Mutating a minibinder against an Imm42 family immunity protein

A single arginine stands out in the binding site of this target, an Imm42 family immunity protein from Pasteurellaceae. It sits on a helix beside a β-sheet, bringing a long, positively charged side chain to a surface rich in tyrosines and aliphatic residues.

The target sequence, which may be one domain of the protein, is: MIIGDPFKFAIGFNLIKEWNEDSTPWINGIYDIYIYGVKYPDKLYVTEFNTNLKYLFYNLIKDMKFVDRQVVNHFLKNINDDEYTLFLLENKFLFSLESSDMNDHGLKIFYMADKMYDYIIVQNGSNIELFNFYFGDVINVFQEFSKLDFNGSIIPDNSDVAISKRVD

The starting binder, 64 residues long, is: SKKEEAEEFLDYVDELAEEMGPDEPVHGKMFFDEDGRLVGFSVTTQDTDLLRELLDMAQSIFFN

The predicted pose of the binder on its target:
């Protein structure tokens, strides 16, 4: 399933039942991010939905705060400062879109927005790519994703077991 | 025109890429819709000061 336009911005999400039978209480599937025709990750990673991935987009839409350009510049300048990054994340100015499997392979994907632009920042090793969209081009995809049939499966941060019950 | 400004920006980025060499890649992209309107861009570098400069330059093309 793909939500949005993969030639602009889209989220791919596929729950694979054959990967979830009998072995674990976890939900496994495929999670991809498409940015201007480029798929992230570039390799197939199995994503365990025992993380907060299902809550990511619901919480983003609920809690997101706009930034100004000075905040964007300061984040870029300090992109390797974990303390500042955590401050932005905790205050809902910044969101991480990568799965834990993407992050384990050195891929970080950040989202922030001002009132004019949506920003996606992809950090892949030492390379930083900033994507600039008109505001709406990204956040509307998050809004559509947050309305999918599995919204009733939104689970608190400490409920990986509840995700497994839904697979069953 | 926005197309001319975009081409000038990409030429500048290509010059920077040549100066910095293959070990410090610099890339720029401009994205147009089917009507030829500029709808987005990307900039890539390892240098966060350069990244902010390129962002400023590319965003200025959107203002008209």
């Amino acid at each position: 399933m793909i939500i949005g336009d993969p030639f602009k911005f889209a989220i791919g999400f596929n729950l694979i039942k054959e990967w979830n039978e009998d072995s674990t209480p976890w939900i496994n599937g495929i999670y991809d991010i498409y940015i201007y025709g480029v798929k992230y990750p570039d390799k197939l990673y199995v994503t365990e939905f025992n993380t907060n991935l299902k809550y990511l987009f619901y919480n983003l839409i609920k809690d997101m705060k706009f930034v100004d350009r000075q905040v964007v510049n300061h984040f870029l300048k300090n992109i390797n400062d974990d303390e500042y990054t955590l401050f932005l994340l905790e205050n809902k100015f910044l969101f991480s879109l990568e799965s834990s499997d993407m992050n384990d392979h050195g891929l970080k994907i950040f989202y922030m927005a001002d009132k004019m632009y949506d920003y996606i920042i992809v950090q892949n090793g030492s390379n930083i790519e900033l994507f600039n969209f008109y505001f709406g081009d990204v956040i509307n995809v998050f809004q559509e994703f947050s309305k999918l049939d599995f919204n009733g499966s939104i689970i608190p941060d400490n409920s990986d077991v509840a995700i497994s019950k839904r697979v069953d | 025109s926005k197309k001319e400004e975009a081409e000038e920006f990409l030429d500048y980025v290509d010059e920077l890429a040549e100066e910095m060499g293959p070990d410090e890649p610099v890339h720029g992209k401009m994205f147009f819709d089917e009507d030829g309107r500029l709808v987005g861009f990307s900039v890539t570098t390892q240098d966060t000061d350069l990244l902010r400069e390129l962002l400023d330059m590319a965003q200025s093309i959107f203002f008209n």

Every structure here is a model, and every verdict on binding comes from a computed assessment of the interface, not from measurement.

The binder's second strand extends the target's sheet: Phe41, Val43 and Thr45 form backbone hydrogen bonds with the target's Asn132, Leu130 and Ile128. The binder's second helix lies against the target helix bearing that arginine, Arg69, and reaches Tyr117 and Tyr134. Below, residues numbered above 64 are the target's, and lower numbers are the binder's unless stated. Each trial mutates the baseline, the best design so far.

Trial 1, V43L/L55F, reduces predicted binding. The binder adopts another pose, in which Leu43 pairs with the backbone of Ile128 instead of Leu130, while Phe55 trades Arg69 and Leu130 for Leu76 and Ile128. The strand appears to have slipped out of register, though neither mutation can be blamed alone.

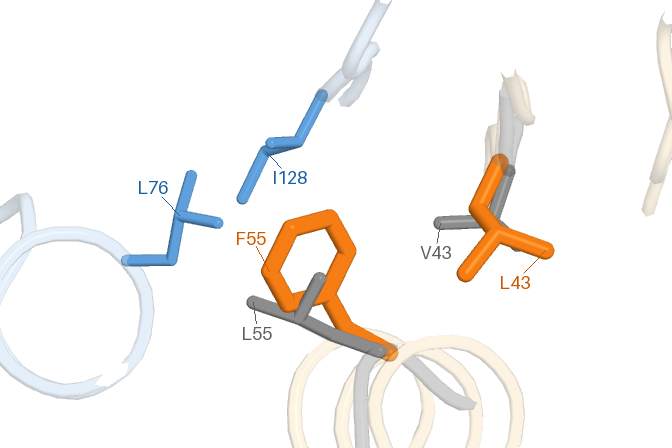
V43L/L55F near target Leu76 and Ile128, with old side chains gray, new ones orange and target residues blue. Dashes in these pictures mark polar contacts in a single prediction; only those that persist from model to model count as bonds in the text.

Trial 2, G40T/F41H, ranks far lower. No reliable pose emerges. In the baseline's strand, Gly40 only grazes Asn132 and the target's Tyr36, and Phe41 rests against Asn132. Threonine may crowd a tight spot, or the more polar histidine may replace phenylalanine poorly.

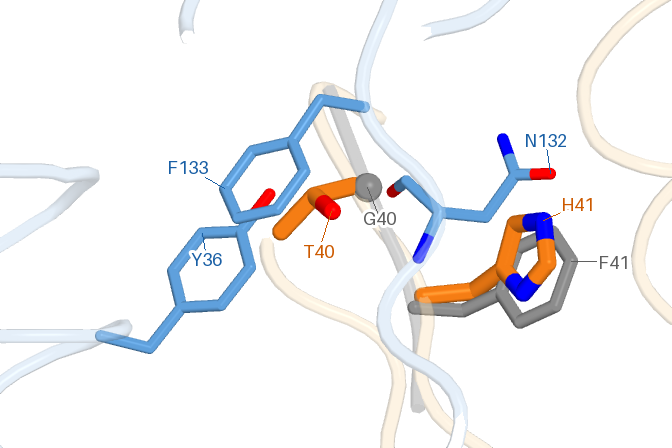
G40T/F41H laid onto the baseline pose, beside target Tyr36, Asn132 and Phe133.

With trial 3, L55F/F63D, predicted binding is improved. Both positions lie on the second helix. Where Leu55 touches Arg69 and Leu130, the broad ring of Phe55 also reaches Val72, Asn73, Leu76 and Tyr119. Asp63 gives up phenylalanine's contact with Met116 for a salt bridge to Arg69 and a hydrogen bond to Tyr117. Both changes look complementary, a ring in a largely hydrophobic hollow and an acid beside a base. This becomes the baseline.

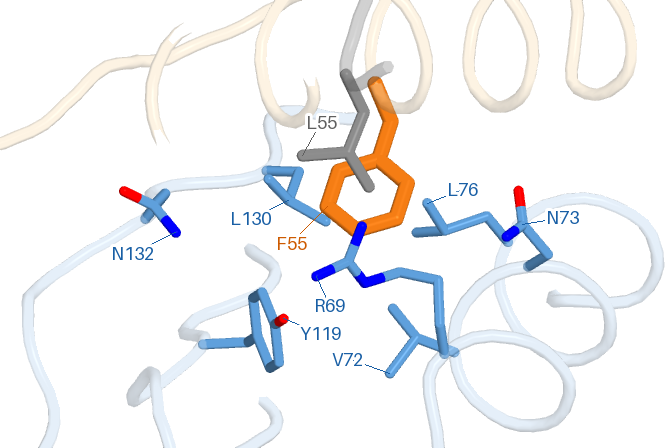
L55F among target Arg69, Val72, Asn73, Leu76, Tyr119 and Leu130.

Trial 4, F31Y/F41Y, leaves predicted binding essentially unchanged. On the first strand, Tyr31 meets the target's Tyr36 just as phenylalanine does. Tyr41 keeps its backbone bond to Asn132 but loses contact with Leu130. Neither new hydroxyl finds a partner on the target, and the baseline stays.

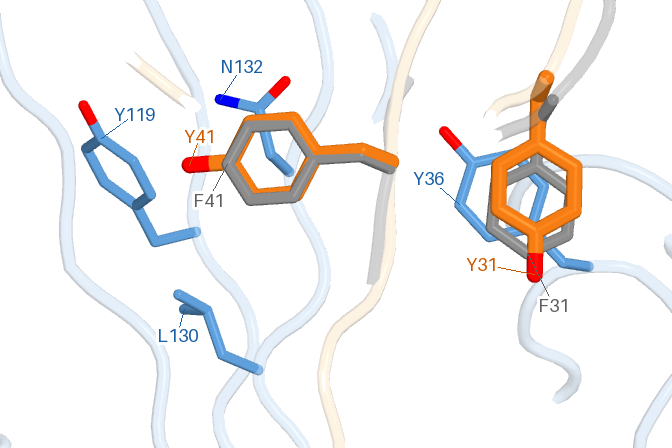
F31Y/F41Y with target Tyr36, Tyr119, Leu130 and Asn132.

In trial 5, Q46Y/L51F, predicted affinity decreases sharply. Gln46, in the loop after the pairing strand, hydrogen-bonds to Ser126 and Asn127, whereas tyrosine merely leans on Ser126. Phe51 exchanges Ile128 for Leu130, and the backbone bond from Thr45 to Ile128 disappears. The two rings probably loosen this end of the shared sheet.

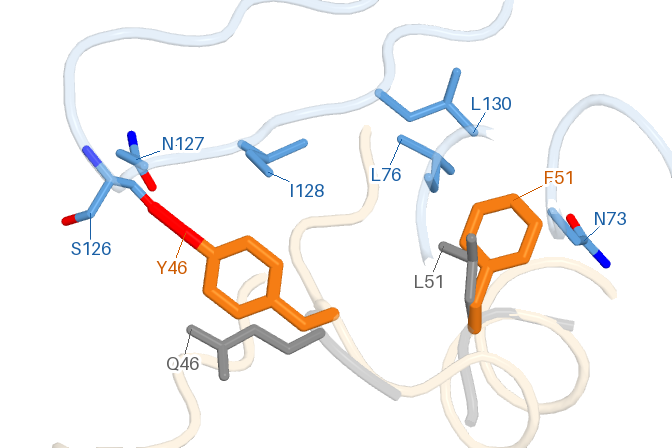
Q46Y/L51F near target Leu76, Ser126, Asn127, Ile128 and Leu130.

Trial 6, V43R/T44H, greatly reduces predicted binding. The model cannot place the binder with confidence. These mid-strand positions normally pair with Leu130 and hydrogen-bond to Glu129. Valine and threonine are β-branched and favor strands, so replacing both, and putting a charge near Leu130, plausibly undermines the pairing.

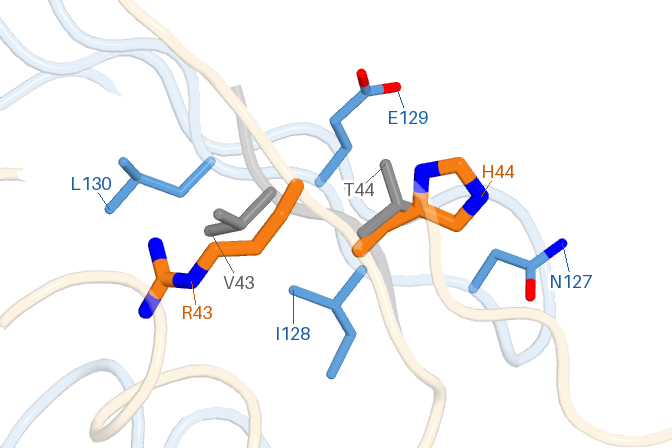
V43R/T44H laid onto the baseline pose, along target Asn127 to Leu130.

Trial 7, L51F/F62L, ranks much lower. In an altered pose, Phe51 retains Ile128 but loses Leu76, and Leu62, near the helix end, touches Asn132 instead of Tyr117 and Tyr134. L51F has now accompanied two large losses, which hints that phenylalanine fits poorly here.

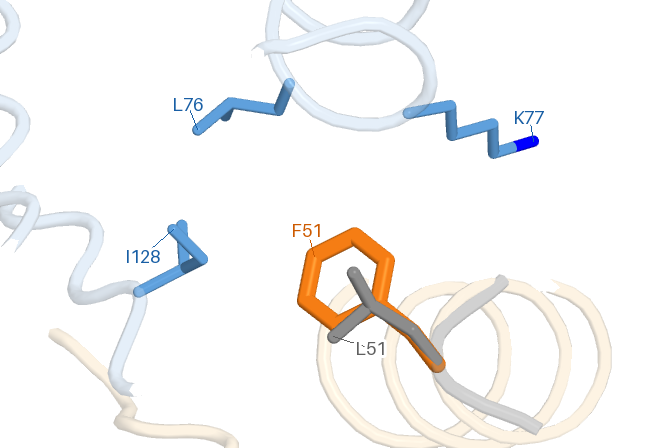
L51F beside target Leu76, Lys77 and Ile128.

For trial 8, Q59E/D63F, predicted affinity falls steeply. The binder shifts, and Glu59 forms a salt bridge with Lys77, abandoning glutamine's hydrogen bond to Asn132. Phe63 lies against Arg69, Asn73, Tyr119 and Leu130, roughly where Phe55 sits in the baseline. These new contacts apparently cannot make up for a displaced helix and the lost Asp63 salt bridge.

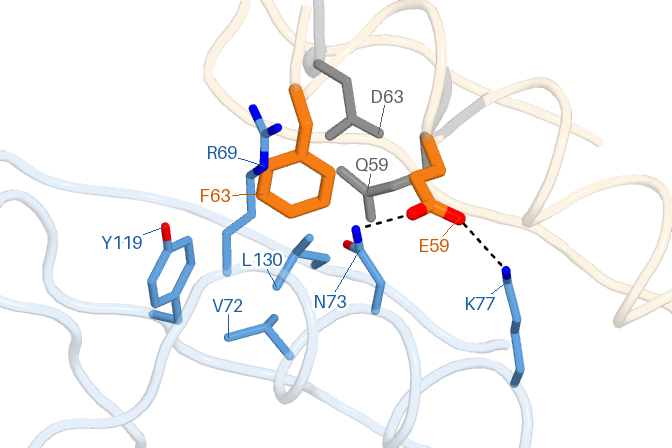
Q59E/D63F with target Arg69, Asn73, Lys77, Tyr119 and Leu130.

Trial 9, L51Y/F55I, ranks about level with the baseline. The pose changes: Tyr51 hydrogen-bonds to the backbone of Leu76 and touches Lys77, Ile79 and Ile128, while Ile55 reaches only Leu76 and Lys77. The hydroxyl, which phenylalanine lacks, may offset the reduced packing at 55, so bulk alone does not rule out a residue at 51. Neither mutation is kept.

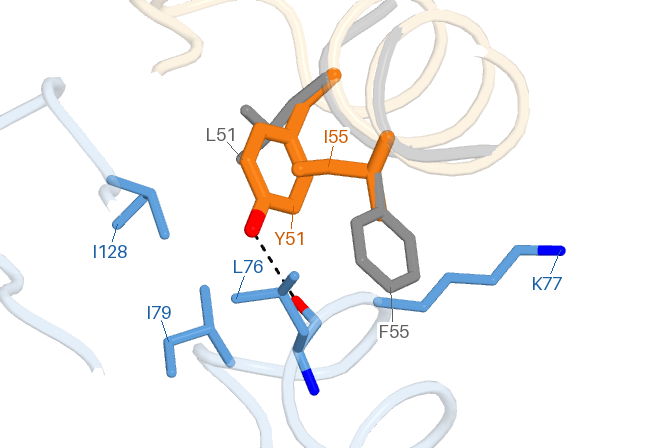
L51Y/F55I near target Leu76, Lys77, Ile79 and Ile128.

After trial 10, F55L/D56K, predicted binding is about the same. Leu55 keeps only Leu130, and Lys56 loses aspartate's hydrogen bond to Asn73, although Thr48 and Arg52 regain contact with Leu76. The contacts do not fully explain this tolerance. It suggests that Asp63, still present, matters more to the gain in trial 3 than Phe55 does. The baseline stands.

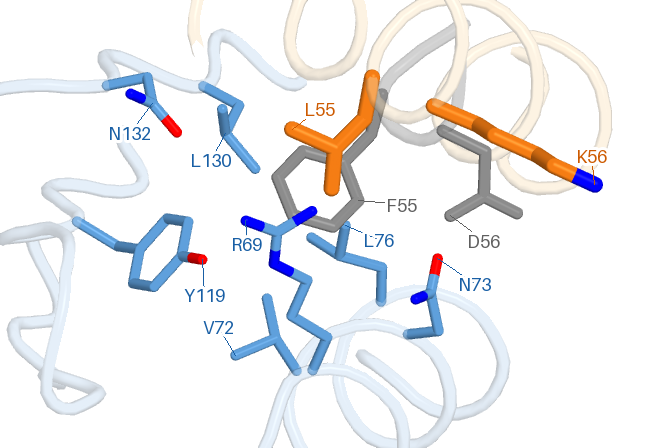
F55L/D56K facing target Arg69, Asn73, Leu76 and Leu130.

Trial 11, G40N/F62L, brings a large decrease in predicted affinity. Yet Asn40 adds hydrogen bonds to the target's Tyr36 and the Tyr134 backbone, Leu62 keeps both tyrosine neighbors, and the helix loses only the contact between Phe55 and Arg69. The contacts give little explanation. Position 40 may need glycine's small size, but F62L also features in trial 7 and remains a suspect.

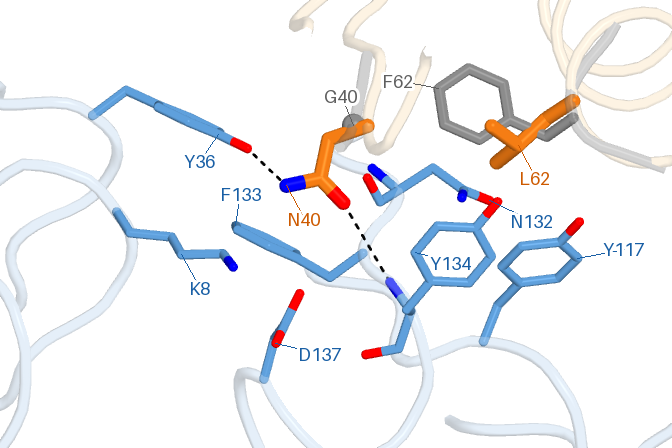
G40N/F62L among target Tyr36, Tyr117, Asn132, Phe133 and Tyr134.

With trial 12, Q59T/F62P, the design ranks far lower. The binder repositions, leaving Thr59 against Asn73 and Pro62 without a lasting partner. Threonine is probably too short to reach Asn132 as glutamine does, and proline, lacking a backbone NH, tends to disrupt helices.

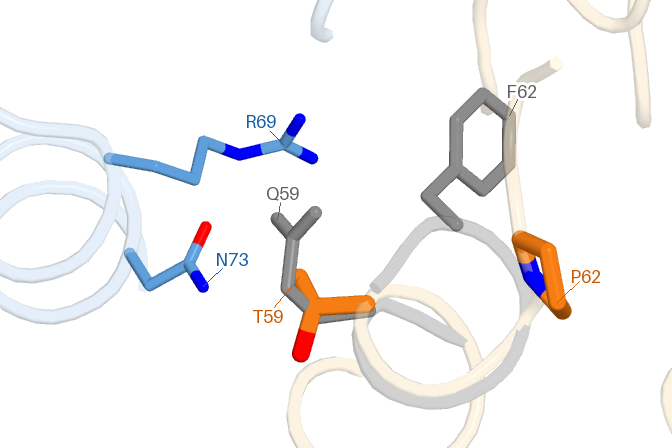
Q59T/F62P near target Arg69 and Asn73.

In trial 13, F41Y/F62M, predicted affinity increases. Tyr41 preserves phenylalanine's contacts with Leu130 and Asn132. Met62 stays against Tyr117 and Tyr134, adds Asn132, and gains a hydrogen bond involving the backbone with Tyr117. Flexible methionine may settle between the rings more easily. Since F41Y brings no gain in trial 4, Met62 is the likelier cause, though it is never tested alone. Both mutations join the baseline.

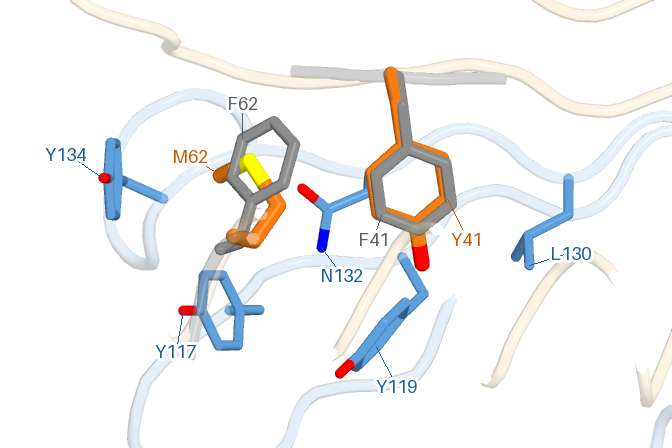
F41Y/F62M with target Tyr117, Tyr119, Leu130, Asn132 and Tyr134.

Trial 14, T44I/Q46R, strongly reduces predicted binding. Ile44 contacts Asn127 rather than Glu129, and Arg46 only brushes Ser126, forfeiting glutamine's hydrogen bonds. Val43 also loses its packing against Leu130. As in trial 5, removing Gln46 coincides with a disturbed strand, suggesting that its amide helps secure the pairing.

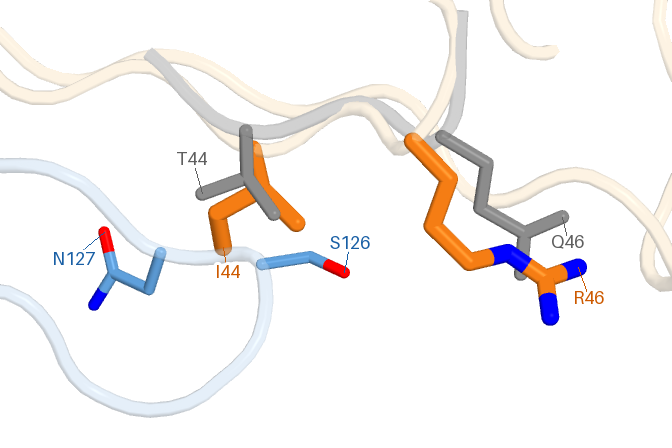
T44I/Q46R beside target Ser126 and Asn127.

Trial 15, F31Y/T48L, makes no clear difference to predicted binding. Tyr31 again rests on the target's Tyr36, and Leu48, early in the second helix, touches Ile79 where threonine touches Lys77. This looks like an even exchange at the rim, and the baseline is retained.

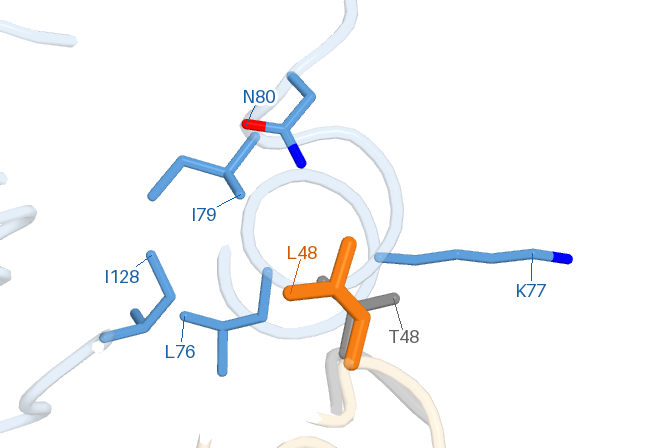
T48L near target Leu76, Lys77, Ile79 and Ile128.

Under trial 16, K29I/F55I, predicted affinity drops heavily. Lys29, on the first strand, has no persistent target contact, but Ile29 meets the target's Ile30, Leu44, Val161 and Ile163, and Ile55 leaves its hollow for the target's Pro6. The binder has moved to another surface. Because trial 9 tolerates F55I, the new hydrophobic patch at 29 may be the trigger.

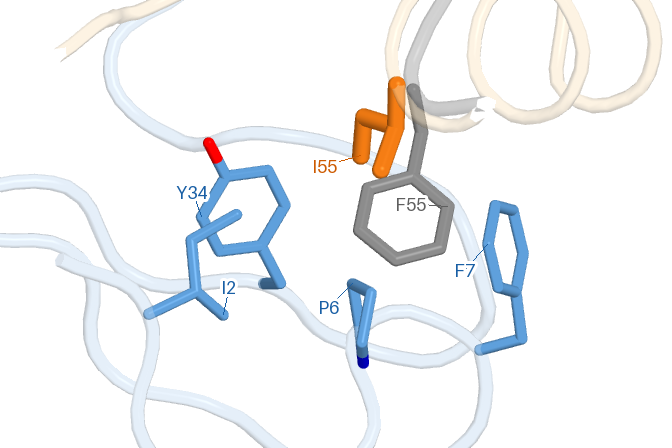
F55I near target Ile2, Pro6, Phe7 and Tyr34.

Trial 17, F55H/D56E, leaves the ranking much as it is. His55 keeps Leu76, Tyr119 and Leu130, loses Arg69 and Val72, and hydrogen-bonds to Asn73. Glu56 bonds to Asn73 as aspartate does. A polar ring seems able to trade some packing for a hydrogen bond, and the baseline holds.

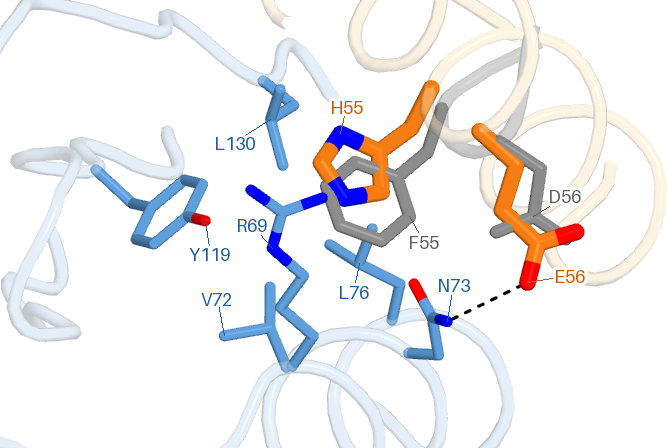
F55H/D56E facing target Asn73, Leu76, Tyr119 and Leu130.

The best design is therefore that of trial 13, carrying F41Y/L55F/F62M/F63D. It ranks far higher than the start, with a confidently predicted interface.

Its sequence is: SKKEEAEEFLDYVDELAEEMGPDEPVHGKMFFDEDGRLVGYSVTTQDTDLLRELFDMAQSIMDN

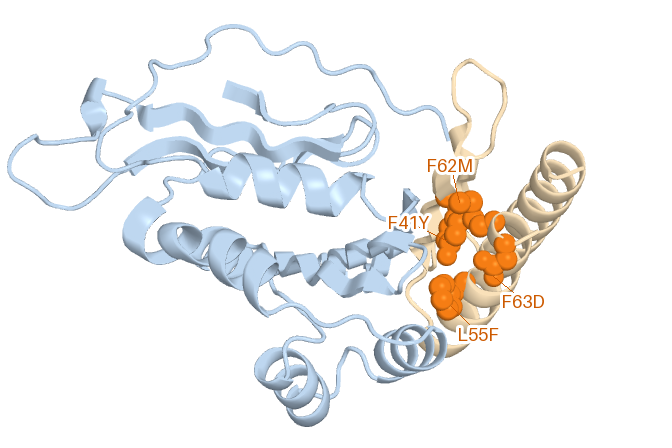
The final complex, with the target pale blue, the binder pale orange and the mutated side chains as orange spheres.

The predictions favor a binder whose strand pairs in register with the target's Ile128, Leu130 and Asn132. That means glycine at 40, phenylalanine or tyrosine at 41, and β-branched residues from 43 to 45, followed by Gln46 to hydrogen-bond with Ser126 and Asn127. On the helix, they favor leucine at 51 against Leu76 and Ile128, glutamine at 59 reaching Asn132, methionine at 62 between Tyr117 and Tyr134, and aspartate at 63 facing Arg69. Phenylalanine fills the hollow at 55 most fully, but that position tolerates alternatives, as do 31, 48 and 56.

The predictions argue against larger or charged replacements in the middle of the pairing strand, phenylalanine at 51, leucine or proline at 62, and a hydrophobic residue at 29. Since all mutations come in pairs, each preference for a single position remains an inference.